# Mutating a minibinder against a Salmonella type 1 fimbrial protein

The target was the type 1 fimbrial protein of Salmonella enterica.

Target sequence: MMKKFVAGKGAAGLILAGLMVSSGAMAAAGDVVTGGSGTVKINVPLVTSTCTVTVPTEVNFGPINKNDLKPGDYLYKDFDITFSHCAGKTVQMATIDSAGGGRTNPDVLGNFNFPSDVSDSIKYFIQVNNPGGEITGGEVFFAGKTFNMSGQKPLIITPGDDDYKLSSTVTIRVTSREGLENVDSLSGSFTYNITYM

Starting binder sequence: MKNYFDEDMNIETLKEFRELILEIAEKAKNASGKEKTDGIQRLKEMVFDLYFDAYDYFGKNDPDSEEYKEFKELFEEIYKELTEIYLEVKK

A model of the two together, with the target as the first chain:
């Protein structure tokens, strides 16, 4: 097998140097393929996960045509409170209606910033959708667990999984349209405080 | 829609409301698709209507009144029953 017969002679060296230059554009056995060697890093970050709650900063009903509102109407908007890495931890969520304008409400009701609502006719309330055994406390009105909006009777929440979603619905009751003629928007708010038990 | 608190509140008025709920519930149990979905929604809103009718009559002007507190206690049993009916139909 003539593997290196070329290296021994000048003219054969020239021919093989010429072929080696031409063959140098061609791969030889044992050559590294272009991009064929390198290092792959294997990264395994190790962290301590912390129980974290994400609450939306707002719930938007979108544009509502005032001409479509009828006395006695209900408007609904879903929102989620997300718990991450809270499995087996028990927390309480106290909620307080913040937009009251000095009006006193039953514990389940919240207000809008609606000063021309002299009849106190537009209210909201918030219920947990499909509550399971992981939810206690709160109010039990309206076919489910309902937020107490006075800061009392907090919801008691024990997520079963590290990814838990407290699915909830804001419901607006429109008892009357009175006072809405010159109102461009309704806004309300509640504050929340979620603490370990 | 009639406000149940513009009339004398009595057991017969509550029985009539309860019977209306049961009729709508039976119809919704036997329905499918949109008709069932609409029936379930109507049941839910009728329970809400009862609460807001009471609030409009008693609670708006004096939400801490003894009459409103007594009314809420009286209705707790009714709300529980209506809630159970709603949840059964929703299944």
């Amino acid at each position: 097998m003539m593997k290196k017969f070329v290296a021994g002679k000048g003219a054969a060296g020239l021919i093989l140097a010429g072929l080696m230059v031409s063959s140098g554009a061609m791969a030889a056995a044992g050559d590294v393929v272009t991009g064929g060697s390198g290092t792959v890093k294997i990264n395994v970050p190790l962290v301590t996960s912390t129980c974290t709650v994400t609450v939306p900063t707002e719930v938007n009903f979108g544009p509502i045509n005032k001409n479509d509102l009828k006395p006695g109407d209900y408007l609904y908007k879903d929102f989620d409170i997300t718990f991450s890495h809270c499995a087996g931890k028990t927390v309480q969520m106290a909620t307080i209606d913040s937009a009251g304008g000095g009006r006193t409400n039953p514990d389940v009701l919240g207000n809008f910033n609606f000063p021309s609502d002299v009849s106190d006719s537009i209210k909201y309330f918030i219920q947990v959708n499909n509550p399971g055994g992981e939810i206690t406390g709160g109010e039990v009105f309206f076919a489910g667990k309902t937020f107490n909006m006075s800061g009392q009777k907090p919801l008691i929440i024990t997520p079963g999984d590290d990814d838990y979603k407290l699915s909830s619905t804001v419901t607006i009751r429109v008892t009357s349209r009175e006072g809405l003629e010159n109102v461009d928007s309704l806004s309300g708010s509640f504050t929340y405080n979620i603490t370990y038990m | 829609m009639k406000n149940y608190f513009d009339e004398d509140m009595n057991i017969e008025t509550l029985k009539e409301f309860r019977e209306l709920i049961l009729e709508i519930a039976e119809k919704a149990k036997n329905a499918s698709g949109k008709e069932k979905t609409d029936g379930i929604q109507r049941l839910k809103e009728m329970v809400f209507d009862l609460y807001f009718d009471a609030y409009d009559y008693f609670g708006k002007n004096d939400p801490d009144s003894e009459e409103y507190k007594e009314f809420k206690e009286l209705f707790e049993e009714i709300y529980k029953e209506l809630t159970e009916i709603y949840l059964e139909v929703k299944k």

All structures were computed, and so was every verdict on whether a mutation helped, hurt or preserved binding; nothing was measured.

## Trial 1: Lys44Ile

Once Lys44Ile was made in the binder's second helix, the predicted interaction was severely undermined compared with the reference, meaning the best design so far, here the starting one. Lys44 had rested against the target's Tyr76, whereas the mutant could not be placed reliably on the target. Lysine can lay its flexible chain along an aromatic ring while keeping its charge in water, and a short, branched, wholly nonpolar isoleucine may have suited this spot poorly. The mutation was discarded.

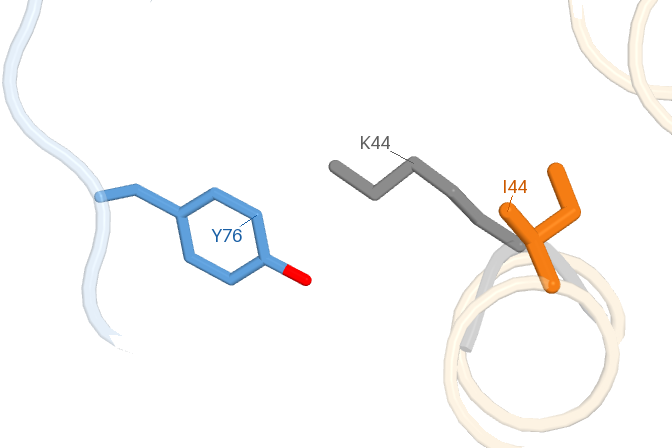
Lys44Ile near the target's Tyr76, with the variant laid onto the earlier pose, the old side chain in gray, the new one in orange and target residues in blue. The close-ups each come from a single predicted structure, whose polar contacts are dashed; a bond that most other predictions lack is treated as absent in the text.

## Trial 2: Glu45Met

Relative to the reference, Glu45Met greatly weakened the predicted association. Glu45, also on helix 2, had packed against the target's Tyr74 and hydrogen-bonded to its Tyr76. With methionine, no dependable binding arrangement emerged. Methionine has a similar reach but accepts hydrogen bonds poorly, so losing the partner for the tyrosine hydroxyl was a plausible cause. Glutamate stayed.

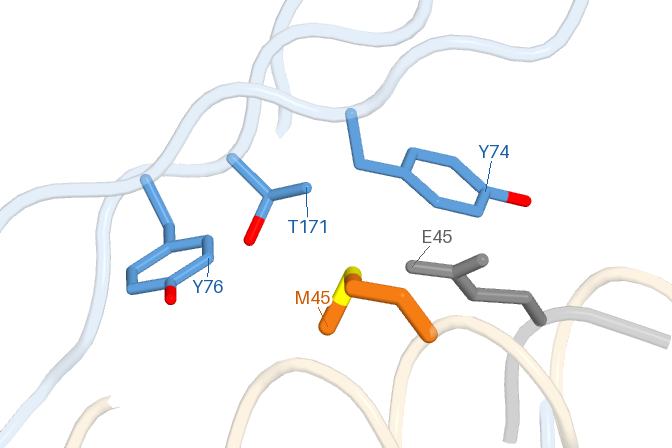
Glu45Met with the target's Tyr74, Tyr76 and Thr171.

## Trial 3: Phe52Ile

With Phe52Ile in place, predicted binding fell steeply. Phe52, on helix 2, had sat among the target's Tyr74, Leu109, Lys123, Phe125 and Arg173, and its replacement left the binder's position uncertain. Isoleucine is hydrophobic too, but it probably could not fill a space that suited a flat ring lying against aromatic and long aliphatic side chains. Phenylalanine was retained.

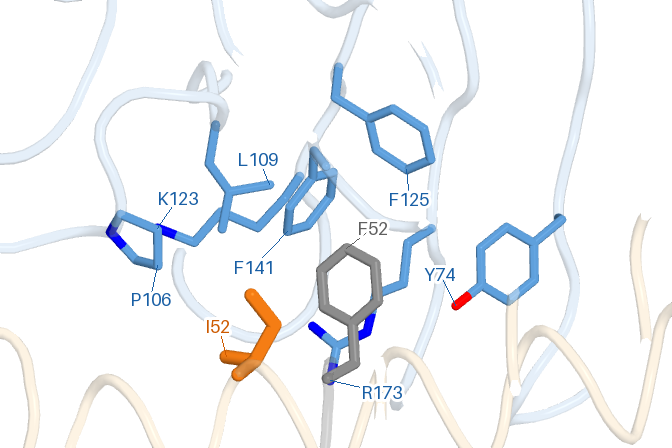
Phe52Ile among the target's Tyr74, Pro106, Leu109, Lys123, Phe125, Phe141 and Arg173.

## Trial 4: Tyr51Gln, Phe52Trp, Tyr55Gly and Thr83Phe

Once Tyr51Gln, Phe52Trp, Tyr55Gly and Thr83Phe were made together, the modelled interaction deteriorated badly. Beside the binder's well-enclosed Phe52, Tyr51 had packed on the target's Val108 and Leu109, and Tyr55 had touched Pro106 and Leu109 while hydrogen-bonding to Asp120. Thr83, on helix 3, had only grazed the target's Ala143.

The variant yielded no trustworthy complex. It removed two aromatic rings, enlarged another, added a bulky group at the edge and put a helix-destabilizing glycine into helix 2. Any of these could have done the damage, and none was kept.

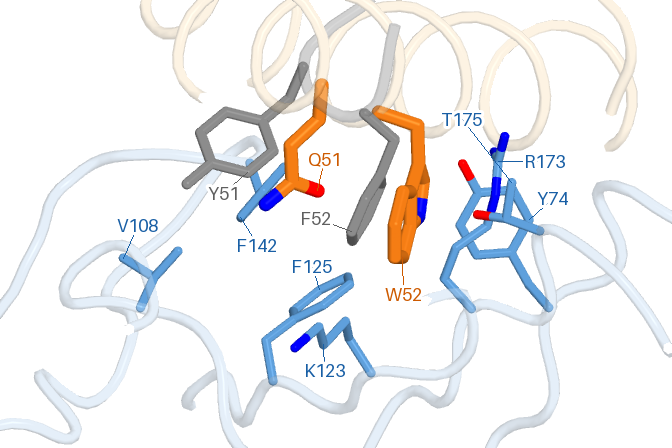
Phe52Trp and Tyr51Gln laid onto the earlier pose, near target residues including Tyr74, Val108, Phe125 and Arg173.

## Trial 5: Asp49Ser

Relative to the reference, Asp49Ser sharply reduced the computed association. Asp49, on helix 2, had hydrogen-bonded to the target's Tyr74 through both backbone and side chain, and had formed a salt bridge with its Arg173. The serine variant could not be docked convincingly. Being shorter and neutral, serine presumably could not stand in for the carboxylate, and it was rejected.

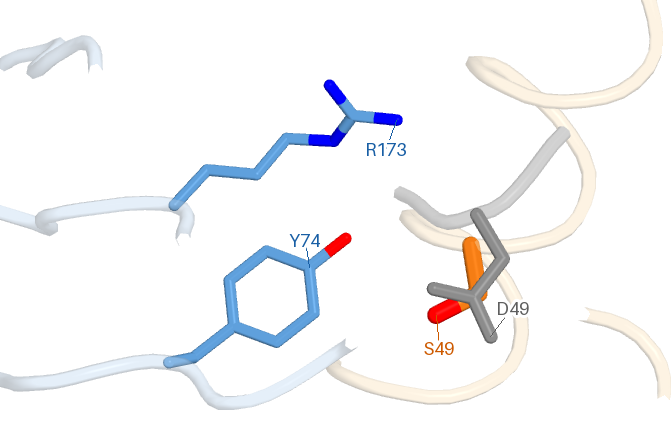
Asp49Ser beside the target's Tyr74 and Arg173.

## Trial 6: Asp49Asn

With Asp49Asn in place, predicted binding dropped heavily, and the binder's placement was again unresolved. Asparagine nearly matches aspartate in shape, but it is uncharged and swaps one accepting oxygen for a donor group. This suggested that a polar group of similar size was not enough beside the target's Tyr74 and Arg173, and that the carboxylate itself mattered. Asp49 remained.

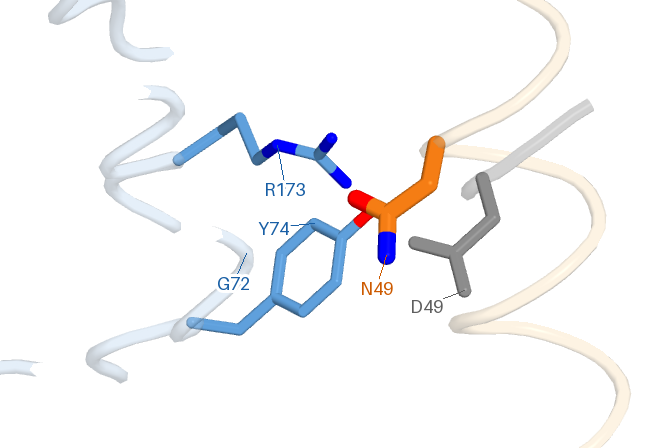
Asp49Asn laid onto the earlier pose, with the target's Gly72, Tyr74 and Arg173.

## Trial 7: Glu45Asp

Once Glu45Asp was made, the interaction was predicted to be far weaker, and no clear bound geometry was found. Aspartate kept the charge but was one methylene shorter, which may have compromised both the packing on the target's Tyr74 and the hydrogen bond to its Tyr76. Together with the methionine result, this implied that reach and chemistry both counted. The reference was unchanged.

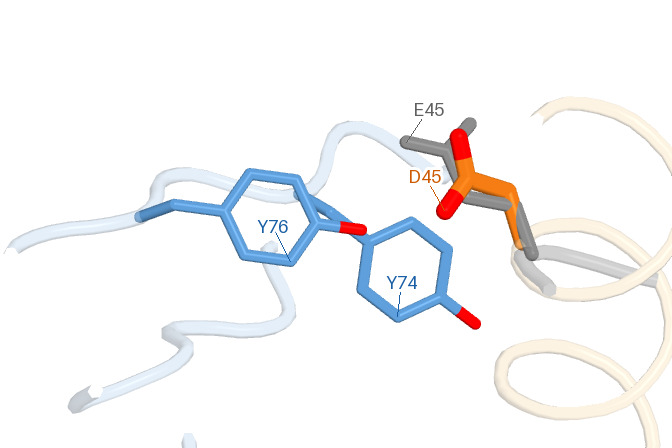
Glu45Asp laid onto the earlier pose, next to the target's Tyr74 and Tyr76.

## Trial 8: Lys60Arg

Relative to the reference, Lys60Arg strengthened the predicted association. Lys60, at the end of helix 2, had hydrogen-bonded to the backbone of the target's Ser119, while the arginine made no lasting contact.

The binder shifted, however. Its Gln41 now packed on the target's Tyr76, its Phe52 on Phe141 and its Tyr55 on Asn105. Meanwhile, its Tyr51 left the target's Val108 and Leu109, and its Asp49 lost the salt bridge to Arg173, so that bridge alone was unlikely to explain the need for aspartate. The contacts gave no direct reason for the gain. This variant became the reference.

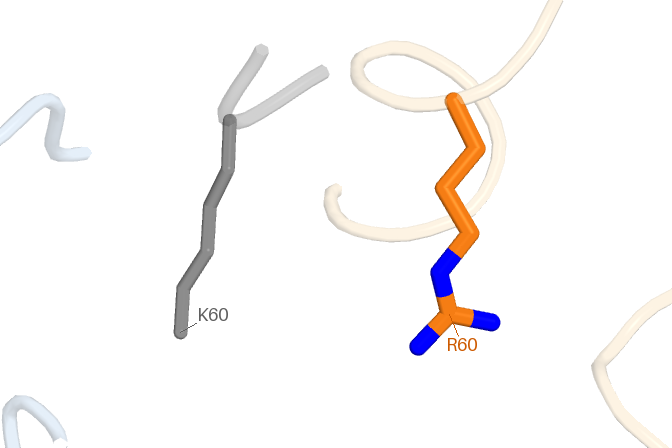
Lys60Arg, with the old binder laid onto the new pose and no target residue near enough to draw.

## Trial 9: Glu45Trp

With Glu45Trp in place, computed binding declined drastically. Glu45 had still been packing on the target's Tyr74 and hydrogen-bonding to its Tyr76, but the tryptophan variant had no credible pose. An indole might seem a natural neighbour for tyrosines, yet it is bulky and lacks an accepting oxygen. Like methionine and aspartate, it apparently could not present an acceptor at the required distance, and it was dropped.

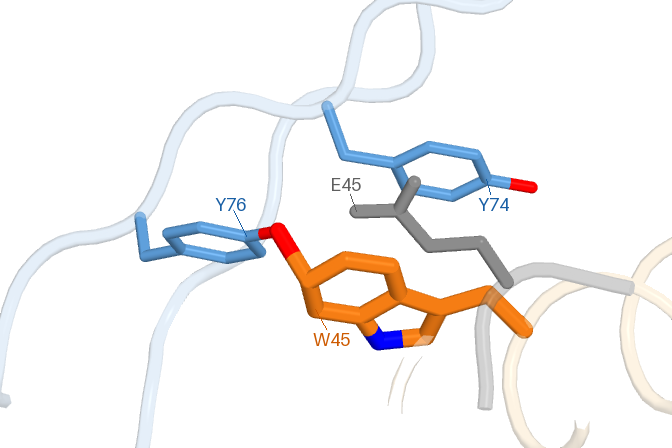
Glu45Trp alongside the target's Tyr74 and Tyr76.

## Trial 10: Lys44Glu, Phe48Arg, Asp56Leu and Thr83Val

Once Lys44Glu, Phe48Arg, Asp56Leu and Thr83Val were made, the predicted interaction was strengthened. Lys44 had touched the target's Tyr76 and Phe142, and Glu44 kept only Phe142. Phe48 had packed on the target's Tyr74, Phe125, Gln127, Phe141 and Phe142. Arg48 gave up Phe125 and Gln127 but added a hydrogen bond to Tyr76, consistent with arginine's ability to lie against rings while donating hydrogen bonds.

Asp56 had made no persistent contact, whereas Leu56 packed on the target's Leu109, Asp120 and Lys123. This plausibly extended the nonpolar surface and removed a negative charge near Asp120. Val83 kept threonine's contact with the target's Phe142 but left Ala143.

The pose also moved. The binder's Asp49 regained its salt bridge to the target's Arg173, and its Tyr51 packed on Val108 and hydrogen-bonded to the Val140 backbone. Its Gln41 let go of the target's Tyr76, and its Glu45 stopped packing on Tyr74. No single mutation could be credited, and all four entered the new reference.

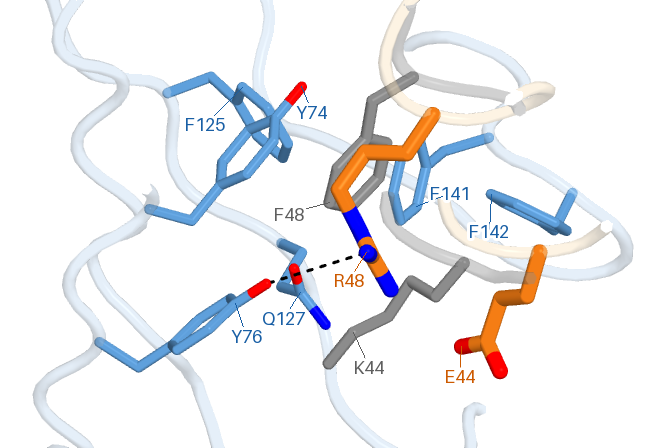
Phe48Arg and Lys44Glu with the target's Tyr74, Tyr76, Phe125, Gln127, Phe141 and Phe142.

## Trial 11: Tyr4Gln, Glu44Gln, Asp53Pro and Leu56Ala

Relative to the reference, Tyr4Gln, Glu44Gln, Asp53Pro and Leu56Ala together greatly weakened the modelled association. Tyr4, in a binder loop, had not engaged the target consistently. Glu44 had touched the target's Phe142, Asp53 had formed a salt bridge with Arg173, and Leu56 had covered Leu109, Asp120 and Lys123.

The variant could not be positioned with any certainty. Proline removed a charge and may have kinked helix 2, while alanine offered much less packing surface than leucine. Their effects could not be separated from the others, and the set was discarded.

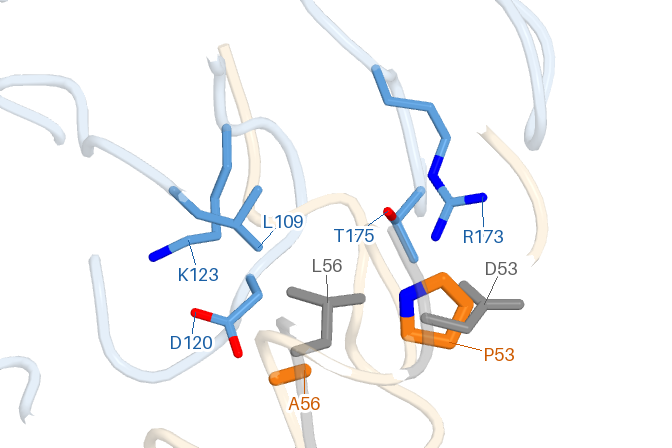
Leu56Ala and Asp53Pro laid onto the earlier pose, with the target's Leu109, Asp120, Lys123, Arg173 and Thr175.

## Trial 12: Arg48Leu, Asp49Glu, Tyr86Phe and Leu87Gly

With Arg48Leu, Asp49Glu, Tyr86Phe and Leu87Gly in place, predicted binding plunged, and no reliable complex was obtained. Leucine could not supply Arg48's hydrogen bond to the target's Tyr76, and it lacked a flat group to lay against Tyr74, Phe141 and Phe142. Glutamate kept Asp49's charge but may have overshot the target's Tyr74 and Arg173. On helix 3, Tyr86 had packed on the target's Phe142 and Leu87 had only brushed Ala143, although glycine could have loosened that helix. The cause stayed ambiguous, and nothing was carried forward.

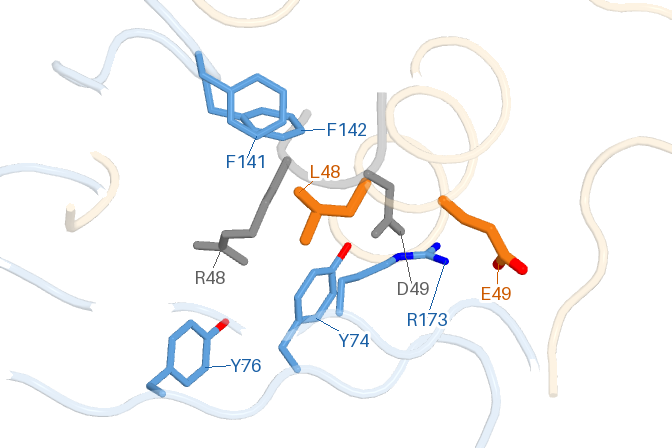
Arg48Leu and Asp49Glu with the target's Tyr74, Tyr76, Phe141, Phe142 and Arg173.

## Trial 13: Arg48Phe, Tyr51Arg, Phe52Met and Leu56Val

Once Arg48Phe, Tyr51Arg, Phe52Met and Leu56Val were made, the computed interaction was badly undermined, and the binder adopted a different pose. Tyr51 had packed on the target's Val108, Val140 and Phe141 and hydrogen-bonded to Thr146 and the Val140 backbone; Arg51 bonded to Asn129 instead. Phe48 and Met52 both rested on the target's Tyr76, abandoning the packing partners of their predecessors. Val56 left the target's Leu109, Asp120 and Lys123 and only skimmed Gly72 and Tyr74.

Phe48 had been tolerated in earlier references, so the loss of the rings at 51 and 52 and the smaller residue at 56 were likelier, though unproven, causes. The reference stood.

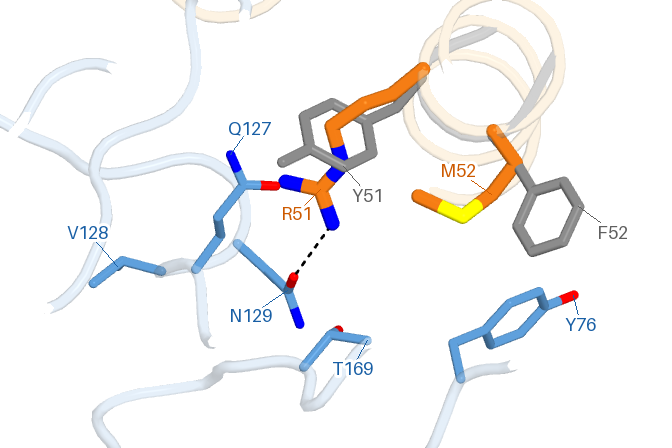
Tyr51Arg and Phe52Met, with the old binder laid onto the new pose, near the target's Tyr76, Gln127, Val128, Asn129 and Thr169.

## Trial 14: Glu44Leu, Asp49Phe, Leu56Asn and Tyr86Leu

Relative to the reference, Glu44Leu, Asp49Phe, Leu56Asn and Tyr86Leu severely weakened the predicted association, leaving the binding mode undefined. Glu44 and Tyr86 had both packed on the target's Phe142. Phenylalanine at 49 could offer neither the hydrogen bond to the target's Tyr74 nor the salt bridge to Arg173, and asparagine at 56 placed a polar group where leucine had met the target's Leu109. The single mutations at 49 made Asp49Phe a strong suspect, but it was not isolated here. All four were rejected.

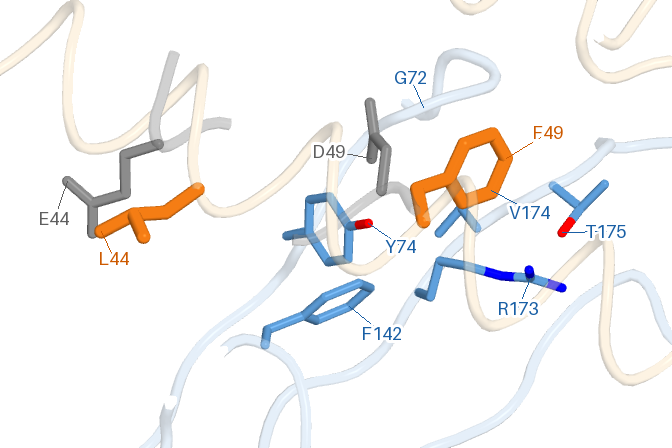
Asp49Phe and Glu44Leu with the target's Gly72, Tyr74, Phe142, Arg173, Val174 and Thr175.

## Trial 15: Lys29Arg

With Lys29Arg in place, predicted binding stayed about level. Position 29 lay on helix 1, and neither side chain held a contact with the target, which probably explained the tolerance. The pose did shift: the binder's Gly59 gained a backbone hydrogen bond with the target's Asn105, its Arg60 approached the like-charged Arg103, and its Tyr55 left Pro106. With no clear net benefit, the mutation was not adopted.

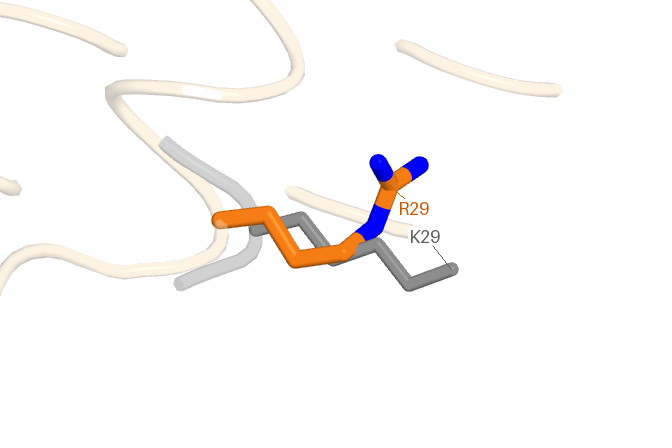
Lys29Arg, with no target residue close enough to appear.

## Trial 16: Tyr51Trp

Once Tyr51Trp was made, the modelled interaction grew stronger. Tryptophan kept tyrosine's packing on the target's Phe141 and its hydrogen bond to the Val140 backbone. It traded packing on Val108 and Val140 for Leu109 and Phe125, and it now rested against Thr146 instead of hydrogen-bonding to it. Nearby, the binder's Tyr55 gained packing and a hydrogen bond with the target's Glu139 while leaving Pro106, and its Phe52 left Lys123.

The larger ring probably filled this hydrophobic patch better while still providing a hydrogen-bond donor. Glutamine and arginine, tried here only in combinations, offered donors without an aromatic ring. Trp51 was carried forward.

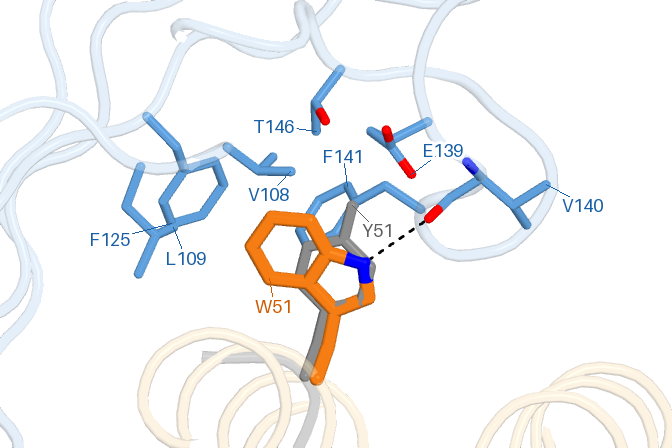
Tyr51Trp among the target's Val108, Leu109, Phe125, Glu139, Val140, Phe141 and Thr146.

## The final design

The best design overall carried Lys44Glu, Phe48Arg, Tyr51Trp, Asp56Leu, Lys60Arg and Thr83Val. It was predicted to bind far better than the starting design, and its interface was modelled with confidence.

Final binder sequence: MKNYFDEDMNIETLKEFRELILEIAEKAKNASGKEKTDGIQRLEEMVRDLWFDAYLYFGRNDPDSEEYKEFKELFEEIYKELVEIYLEVKK

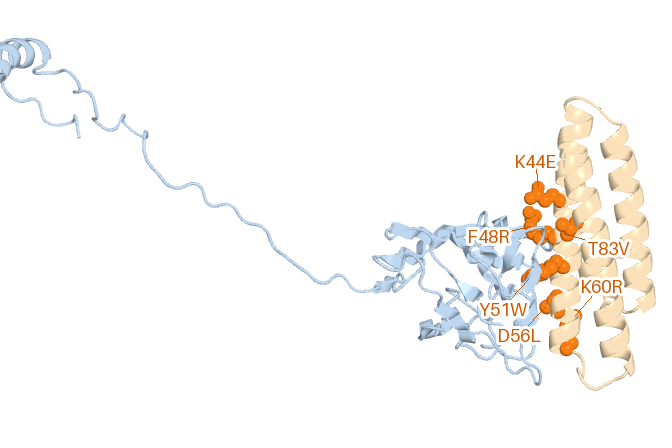
The whole final complex, with the target in pale blue, the binder in pale orange and the side chains that differ from the start as orange spheres.

## What the predictions favored

Helix 2 carried most of the interface. The predictions favored aromatic binder residues over the target's Leu109 and Phe125: a large ring with a hydrogen-bond donor at 51, and phenylalanine at 52. Tyr55 and Leu56 extended the cover over the target's Leu109, although neither was tested alone. Binder position 48 accepted a flat group, phenylalanine or arginine, against the target's Tyr74, Phe141 and Phe142. That last ring was also surrounded by the binder's Glu44, Val47, Tyr79, Val83 and Tyr86.

Among polar contacts, the models favored aspartate at binder position 49, facing the target's Tyr74 and Arg173, with Asp53 also pairing with that arginine. They preferred glutamate at 45 to every substitute tried, although it was no longer a steady contact in the final model. Arginine was favored over lysine at 60, where it eventually formed a salt bridge with the target's Asp120 despite lying near Arg103.

The changes to avoid, on the predicted evidence, were neutralizing Asp49, replacing Glu45, and putting isoleucine at 44 or 52. Glycine or proline in the contacting helices, and nonaromatic residues at 51, also looked unfavorable, but were seen only alongside other mutations.